Researcher: The target is a GNAT family acetyltransferase from Promicromonospora: MLSRARFALDRAADAGARQAWLFSRRSGGFWQELGFGPTTTDELAAALPDAHQVQLFRSTGQLAREVAWRRPLR

The starting design is an antibody Fv: VH: EVQLVESGGGLVQPGGSLRLSCAASGFTFSNHAMHWVRQAPGKGLEWVAYIRISDGGTSYADSVKGRFTISADTSKNTAYLQMNSLRAEDTAVYYCARSRGVIEVGGIMYLLEDLAYWGQGTLVTVSS VL: DIQMTQSPSSLSASVGDRVTITCRASQSIGYDLAWYQQKPGKAPKLLIYSASKLESGVPSRFSGSRSGTDFTLTISSLQPEDFATYYCQQYYNFPLTFGQGTKVEIK

Predicted structure:
């Protein structure tokens, strides 16, 4: 899990992305150790309205039940 | 393979109207944003319009505001540019383009907004 | 609006030459800068995104760099297929804006 997460972050940074975002209800401590901080699901959805996870969670009513995290990459 | 195919160009008189189409394939259309970019003969590139398919959000260059409308039909995987009140200076090759978009890897999401994919263009000529 | 000032407007070079094209943004755009190549009668082709990242399939003789609001595209050893027009483009804010283009011609 840690090596997969580090790989994904490294790919995002190498690609020049400004920030990385995710949903996690149960693994916040793990993501905080990787430099993620809490944000709102509304902020995440406003930043990434076209994300598959955002569209899915809106369509199912799940978005408000999720916990959002954000990390600067630059 | 991402493919974008423009159509609908042609000759039109000043003050006339024309609708361009951009048929898209090889990706989930509703999860992306589409752009129109034009190039007058012998000139540089000019961004024209943008639509975010998911919520219909749009933006336009000042040179076309009030005259051009970008839209999309998700049932046909097609974006459109409705061009009204055409002027000679609208004469150009019109390209549709798609941004790279949101990348999701291992639950992590990030956004890249470079114009990674382009169609071959369709020519619009506005002349008396 | 963010103006992209590209220079030179044209240049003549020989195969094997090192070619440098510059682009300056009128305000900070971070790394949100792309370089495109366009050949006559063809659509633009993305070469570089995020100021310095090489697009898949683009030869390694192409490179990009950033110093503040100044951006540079370099072709380390010009090849016959590199004679084209090159454009920079910012994607930081709407409206998206392009540089005026640089035509690279054979000497």
């Amino acid at each position: 899990m840690l090596s997969r997460a580090r790989f994904a972050l490294d790919r995002a940074a190498d690609a020049g992305a400004r920030q990385a975002w995710l949903f996690s209800r149960r693994s916040g401590g793990f993501w905080q150790e990787l430099g993620f901080g809490p944000t709102t699901t509304d902020e995440l959805a406003a930043a990434l309205p076209d994300a598959h996870q955002v569209q899915l969670f809106r369509s199912t009513g799940q978005l408000a039940r999720e916990v959002a995290w954000r990390r600067p990459l630059r | 393979e991402v493919q974008l195919v423009e159509s609908g160009g042609g000759l039109v008189q000043p003050g006339g109207s024309l609708r361009l189409s951009c048929a898209a394939s090889g990706f989930t259309f509703s999860n992306h944003a589409m752009h129109w970019v034009r190039q007058a003969p012998g000139k540089g590139l000019e961004w024209v319009a943008y639509i975010r398919i998911s919520d219909g959000g749009t933006s336009y260059a000042d040179s076309v505001k009030g005259r051009f409308t970008i839209s999309a039909d998700t049932s046909k995987n097609t974006a459109y540019l409705q061009m009204n009140s055409l002027r000679a200076e609208d004469t150009a090759v019109y390209y549709c383009a798609r941004s790279r978009g949101v990348i999701e890897v291992g639950g992590i999401m990030y956004l890249l907004e470079d114009l990674a994919y382009w169609g071959q263009g369709t020519l619009v000529t506005v002349s008396s | 609006d963010i103006q992209m000032t590209q220079s030179p407007s044209s240049l003549s070079a020989s195969v094997g030459d090192r070619v440098t094209i510059t682009c300056r943004a009128s305000q900070s755009i971070g790394y949100d800068l792309a370089w495109y190549q366009q050949k006559p009668g063809k659509a633009p082709k993305l070469l570089i995104y995020s100021a310095s990242k090489l697009e898949s399939g683009v030869p390694s003789r192409f490179s990009g760099s950033r110093s503040g609001t100044d951006f540079t595209l370099t072709i380390s050893s010009l090849q016959p297929e590199d004679f084209a027009t090159y454009y920079c483009q910012q994607y930081y804010n709407f409206p998206l804006t392009f540089g005026q283009g640089t035509k690279v011609e054979i000497k």

How does it sit?

Modeller: The structures and outcomes here are all computed predictions, not measurements. Numbering is sequential along each chain; binder residues are marked heavy or light, and the rest are the target's. CDR-H3 dominates: heavy M109 pairs its backbone with strand residue W21, while heavy I108 and Y110 lie against the helix bearing A8 and A12. CDR-H2 meets loop residue D50, and the light chain reaches R18.

Researcher: Does heavy M109A/light D32I strengthen the binder's hold?

Modeller: No, predicted binding gets weaker. The methionine nestles among L22, F23, L44 and L48, and the CDR-L1 aspartate forms a salt bridge with R18. The candidate has no reliable pose, but losing either hydrophobic bulk or charge could matter.

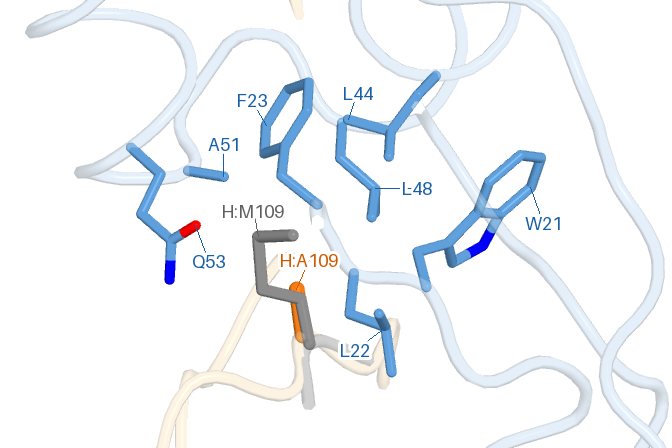
Heavy M109A near target W21, L22, F23 and L48, with the old side chain gray, the new orange and target residues blue. Each close-up shows one of several predicted models, with close polar atoms joined by dashes; the text follows the consensus of the predictions, so the two can differ.

Researcher: Is heavy H32N/S54Q an improvement or a regression?

Modeller: A large predicted regression. Heavy H32 in CDR-H1 only grazes D50, whereas heavy S54 hydrogen-bonds to it. Glutamine may be too long for that bond, though the new contacts are uncertain.

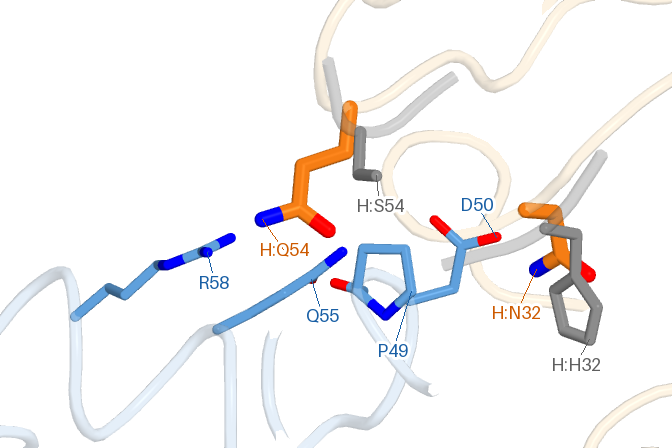
Heavy H32N/S54Q, overlaid on the earlier pose, near target P49, D50, Q55 and R58.

Researcher: Verdict on heavy S30K/L111Q?

Modeller: Detrimental, as modelled. Heavy S30 skims Q55, and heavy L111 brushes A17, A47 and L48. Glutamine may suit that nonpolar patch poorly, but no trustworthy pose supports this.

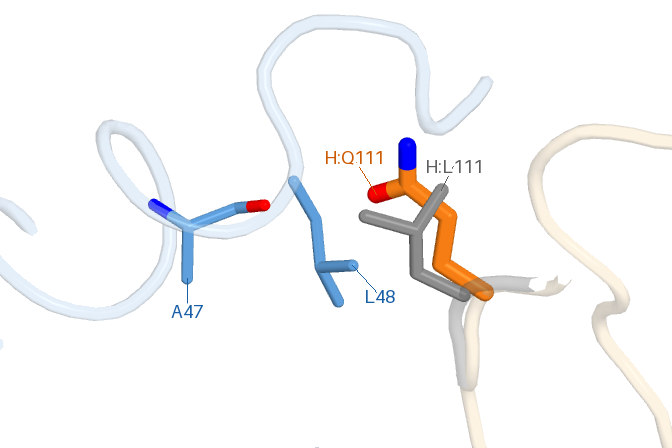
Heavy L111Q beside target A47 and L48.

Researcher: What is the binding consequence of heavy I108M/light Y92Q?

Modeller: None, by prediction. Methionine keeps isoleucine's contacts with A8 and L9, trading W31 for A20 and F36. In CDR-L3, glutamine hydrogen-bonds to R18 where tyrosine rests against it. These look like even exchanges, and the starting design remains the current lead.

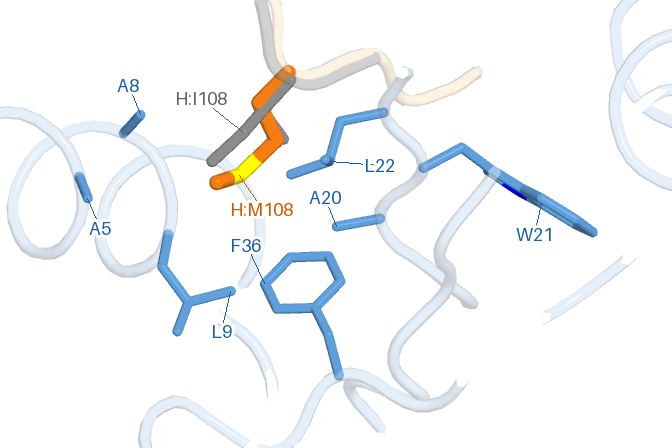
Heavy I108M among target A8, L9, A20 and F36.

Researcher: Is heavy V105E/E113K a stronger binder than the current lead?

Modeller: Yes, it is predicted to be stronger, and both mutations carry forward. Heavy E105 retains valine's contact with A8 and adds a salt bridge to R11 on the same helix. Heavy position 113 has no stable contact either way. The bridge is a plausible cause, though not isolated.

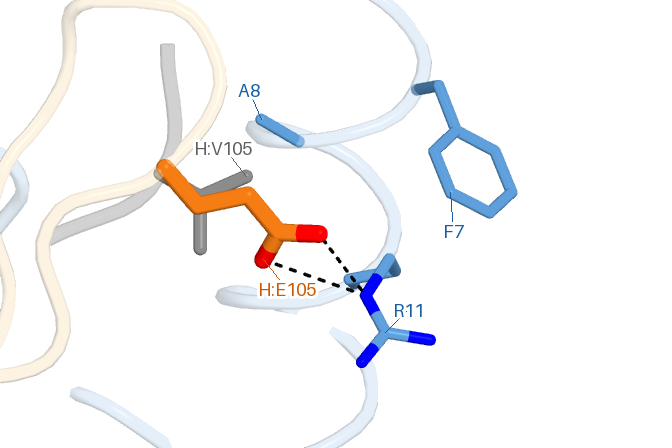
Heavy V105E beside target F7, A8 and R11.

Researcher: True or false: heavy R52L/G107E binds less tightly than the current lead.

Modeller: True, far less tightly in the prediction. Leucine keeps P49 but loses arginine's contact with acidic D50. Heavy G107 lightly touches W21 and L22, while glutamate presses on W31, and heavy I108 slips from A8 to A5. A charge in those hydrophobic surroundings may be costly.

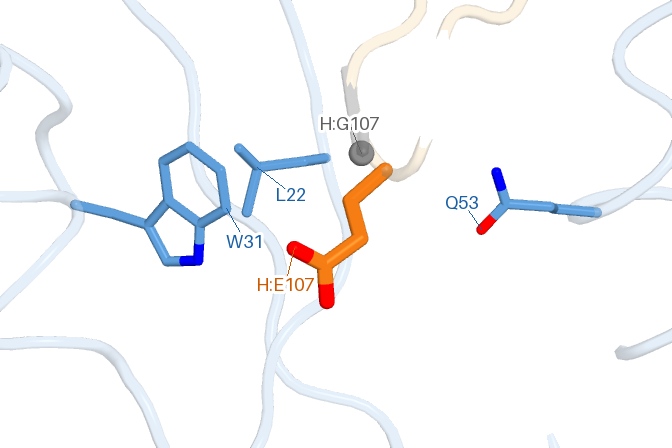
Heavy G107E near target L22, W31 and Q53.

Researcher: Does heavy G106Y/light Y92Q strengthen the hold?

Modeller: No, computed binding stays roughly level. The new tyrosine leans on R4, which glycine only skims, but light Q92 gives up R18 and heavy E104 loses H52. Gains and losses may cancel, and the current lead stays.

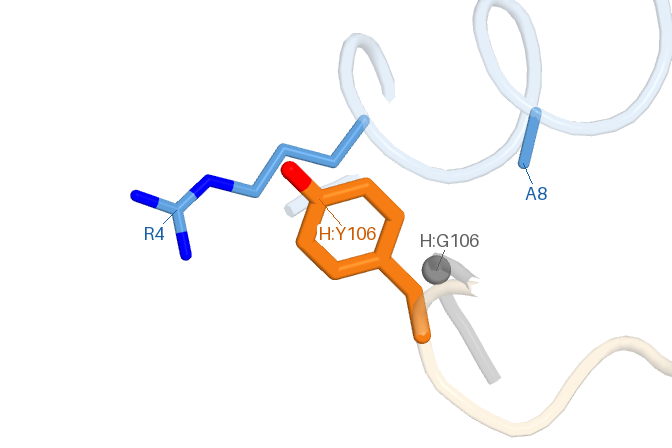
Heavy G106Y beside target R4 and A8.

Researcher: Is heavy S54H/L112W an improvement or a regression?

Modeller: A steep predicted regression. Serine bonds to D50, and leucine fits against A15 and A17. Bulky rings might crowd either site, but the candidate cannot be placed with confidence.

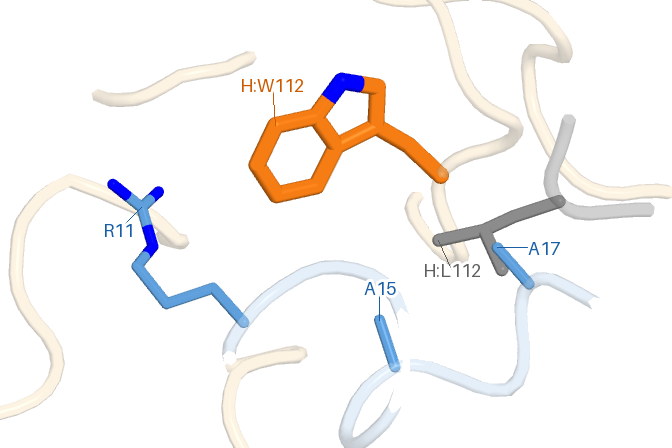
Heavy L112W near target R11, A15 and A17.

Researcher: Verdict on heavy I108R/Y110F?

Modeller: Strongly detrimental, as predicted, with no dependable pose. Heavy I108 sits among A8, L9, W31 and F36, probably a poor home for arginine's charge. Heavy Y110, against A12 and A17, loses only its hydroxyl, though that could contribute.

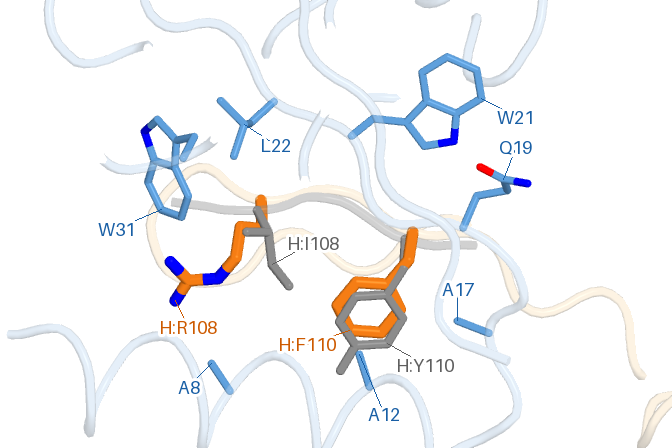
Heavy I108R/Y110F among target A8, A12, A17 and W31.

Researcher: A verdict on the consequence of heavy I53V/L115K?

Modeller: Improvement, predicted to be large, making this the current lead. Neither position, in CDR-H2 and CDR-H3 respectively, holds the target steadily before or after. The pose shifts: heavy A33 meets D50, and heavy Y50 hydrogen-bonds to D50 and Q55. Heavy R52 and S54 release D50, and heavy I108 leaves A8. The effect seems indirect, and the contacts don't reveal which mutation drives it.

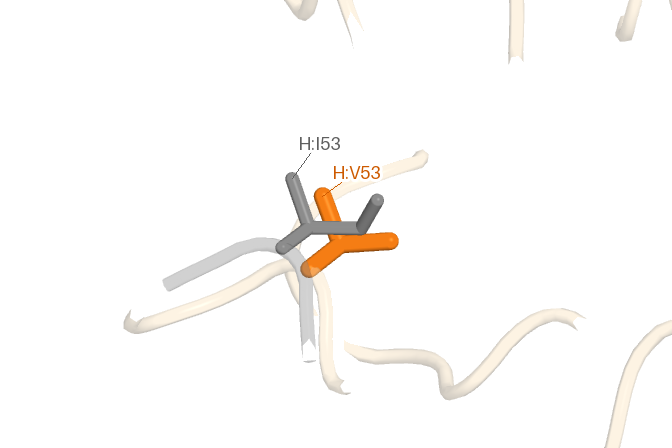
Heavy I53V, with the earlier binder overlaid on the candidate's pose and no target residue near enough to draw.

Researcher: Is heavy Y50E/light Y91D a stronger binder?

Modeller: No, it is modelled as far weaker, and its pose is uncertain. Heavy Y50 bonds to D50 and Q55, while light Y91 bonds to the A46 backbone and rests on P49. Both rings give way to acids that D50 may repel.

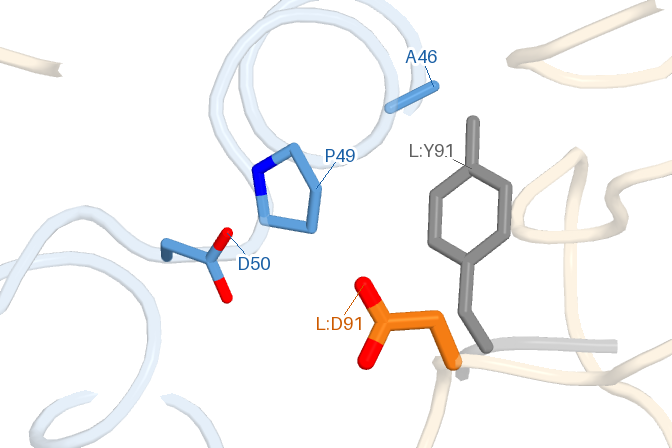
Light Y91D near target A46, P49 and D50.

Researcher: True or false: heavy D55H/light Y91W binds less tightly.

Modeller: True, predicted binding falls sharply. Histidine turns a glancing contact with H52 into a hydrogen bond, and heavy R52 gains a salt bridge to D50. However, tryptophan lies on P49 and D50 without bonding to A46, and heavy Y50 trades its bonds for one to the D50 backbone. Those losses may outweigh the gains.

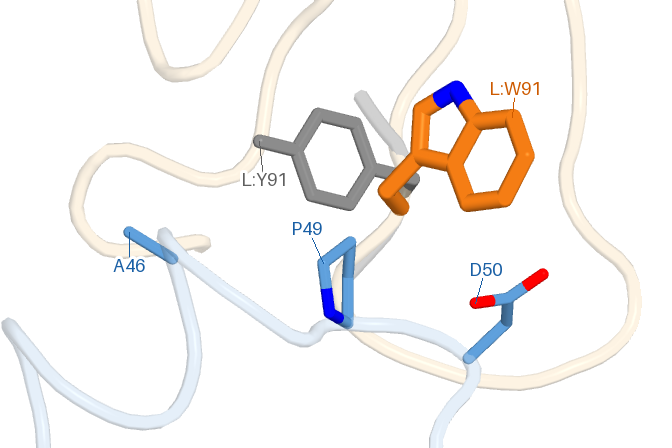
Light Y91W near target A46, P49 and D50.

Researcher: Does heavy A116P/light D32S strengthen the hold?

Modeller: Yes, predicted binding strengthens, and both mutations carry forward. Serine keeps aspartate's contact with A46 but drops its salt bridge, which in this pose is with R58. Heavy position 116 has no lasting contact either way. Nearby, heavy V102 gains L48 and heavy I108 swaps L9 for A20. Proline might stiffen CDR-H3 helpfully, but the contacts give no clear explanation.

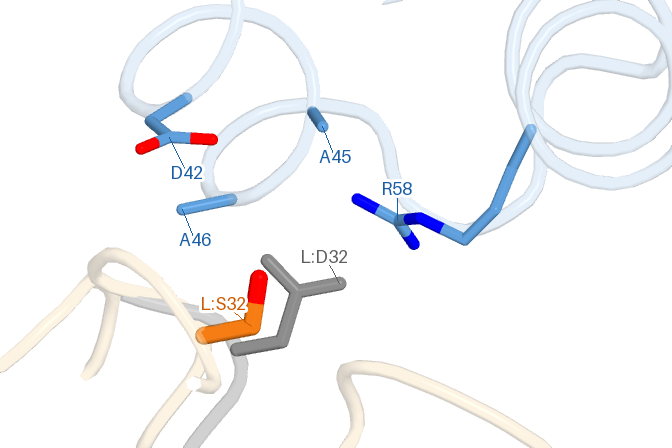
Light D32S near target D42, A45, A46 and R58.

Researcher: Is heavy A33R/Y110E an improvement or a regression?

Modeller: A large computed regression. Arginine keeps alanine's contact with D50 and adds a bond to its backbone. Glutamate retains A12 and A17 but loses tyrosine's reach to A20 and L73, while heavy V102 and M109 both lose L48. Thinner hydrophobic packing may be responsible.

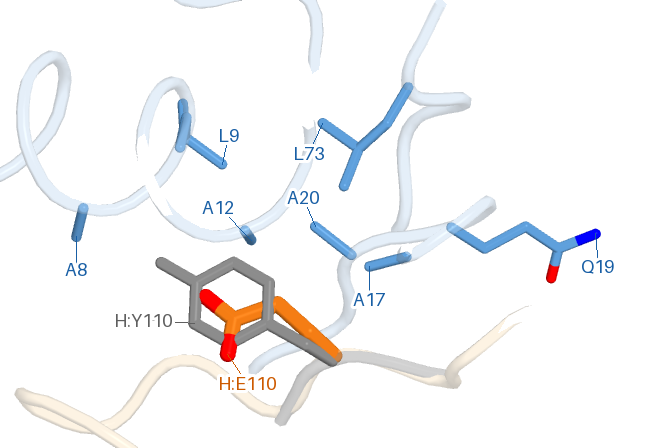
Heavy Y110E among target A12, A17, A20 and L73.

Researcher: Verdict on heavy R100N/light Y91R?

Modeller: Highly detrimental in the prediction. Asparagine removes a positive charge near R18 and just brushes D50. Light R91 only grazes P49 and D50, forfeiting tyrosine's packing and bond to A46, which may outweigh any relief from repulsion.

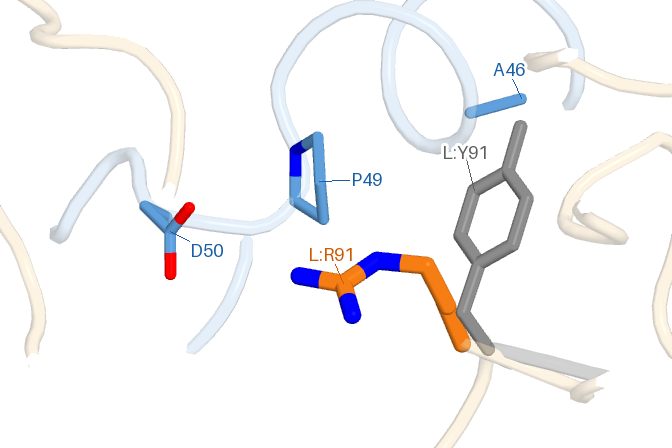
Light Y91R near target A46, P49 and D50.

Researcher: A verdict on the consequence of heavy Y50S/K113Q?

Modeller: None, as modelled, so the current lead stays. Serine abandons D50 and Q55. Glutamine keeps the backbone pairing that heavy K113 now has with G16 and adds a hydrogen bond to R18, while heavy R100 no longer sits close to R18. Either this compensates, or heavy Y50 matters less than its contacts suggest.

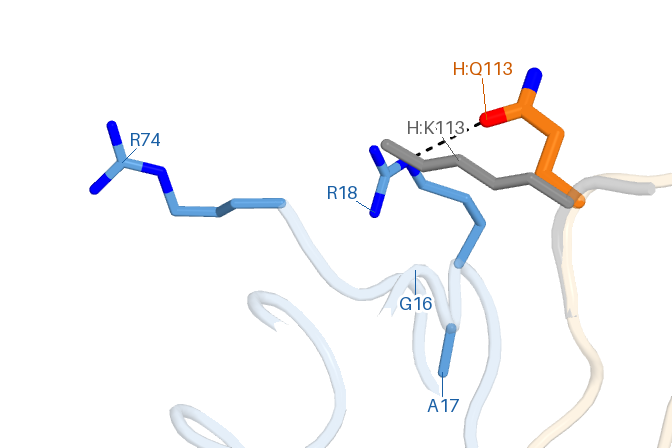
Heavy K113Q beside target G16, A17, R18 and R74.

Researcher: Which design is best overall?

Modeller: The one carrying heavy I53V/V105E/E113K/L115K/A116P and light D32S, with a confidently modelled interface and far better predicted binding than the start: VH: EVQLVESGGGLVQPGGSLRLSCAASGFTFSNHAMHWVRQAPGKGLEWVAYIRVSDGGTSYADSVKGRFTISADTSKNTAYLQMNSLRAEDTAVYYCARSRGVIEEGGIMYLLKDKPYWGQGTLVTVSS VL: DIQMTQSPSSLSASVGDRVTITCRASQSIGYSLAWYQQKPGKAPKLLIYSASKLESGVPSRFSGSRSGTDFTLTISSLQPEDFATYYCQQYYNFPLTFGQGTKVEIK

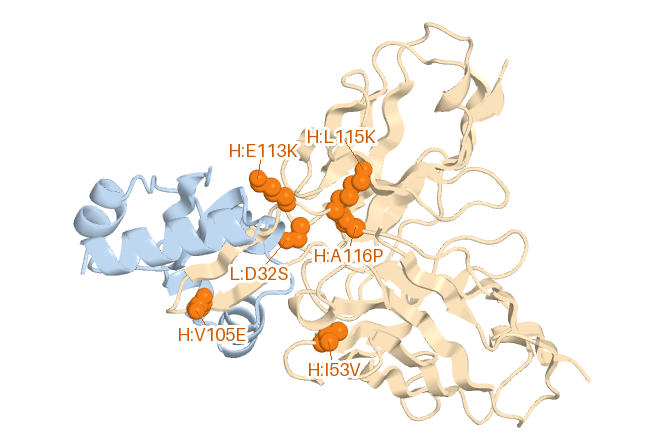
The whole final complex, target pale blue and binder pale orange, with side chains that differ from the start as orange spheres.

Researcher: What does this target want from a binder?

Modeller: The predictions favor a CDR-H3 that pairs backbones with W21, Q19, R18 and G16 through heavy M109, L111 and K113. They favor hydrophobic side chains at heavy 108, 109 and 111, tyrosine at heavy 110, and an acid at heavy 105 facing R11. Light 91 appears best as tyrosine, bonding to A46 and covering P49, whereas heavy 50 and 113 seem more tolerant. Valine at heavy 53, lysine at heavy 115, proline at heavy 116 and serine at light 32 accompany gains, perhaps indirectly.

Because the mutations come in pairs, each preference is an inference. The predictions argue against charges at heavy 107, 108 and 110, paired acids near D50, and extra bulk at heavy 54 or 112.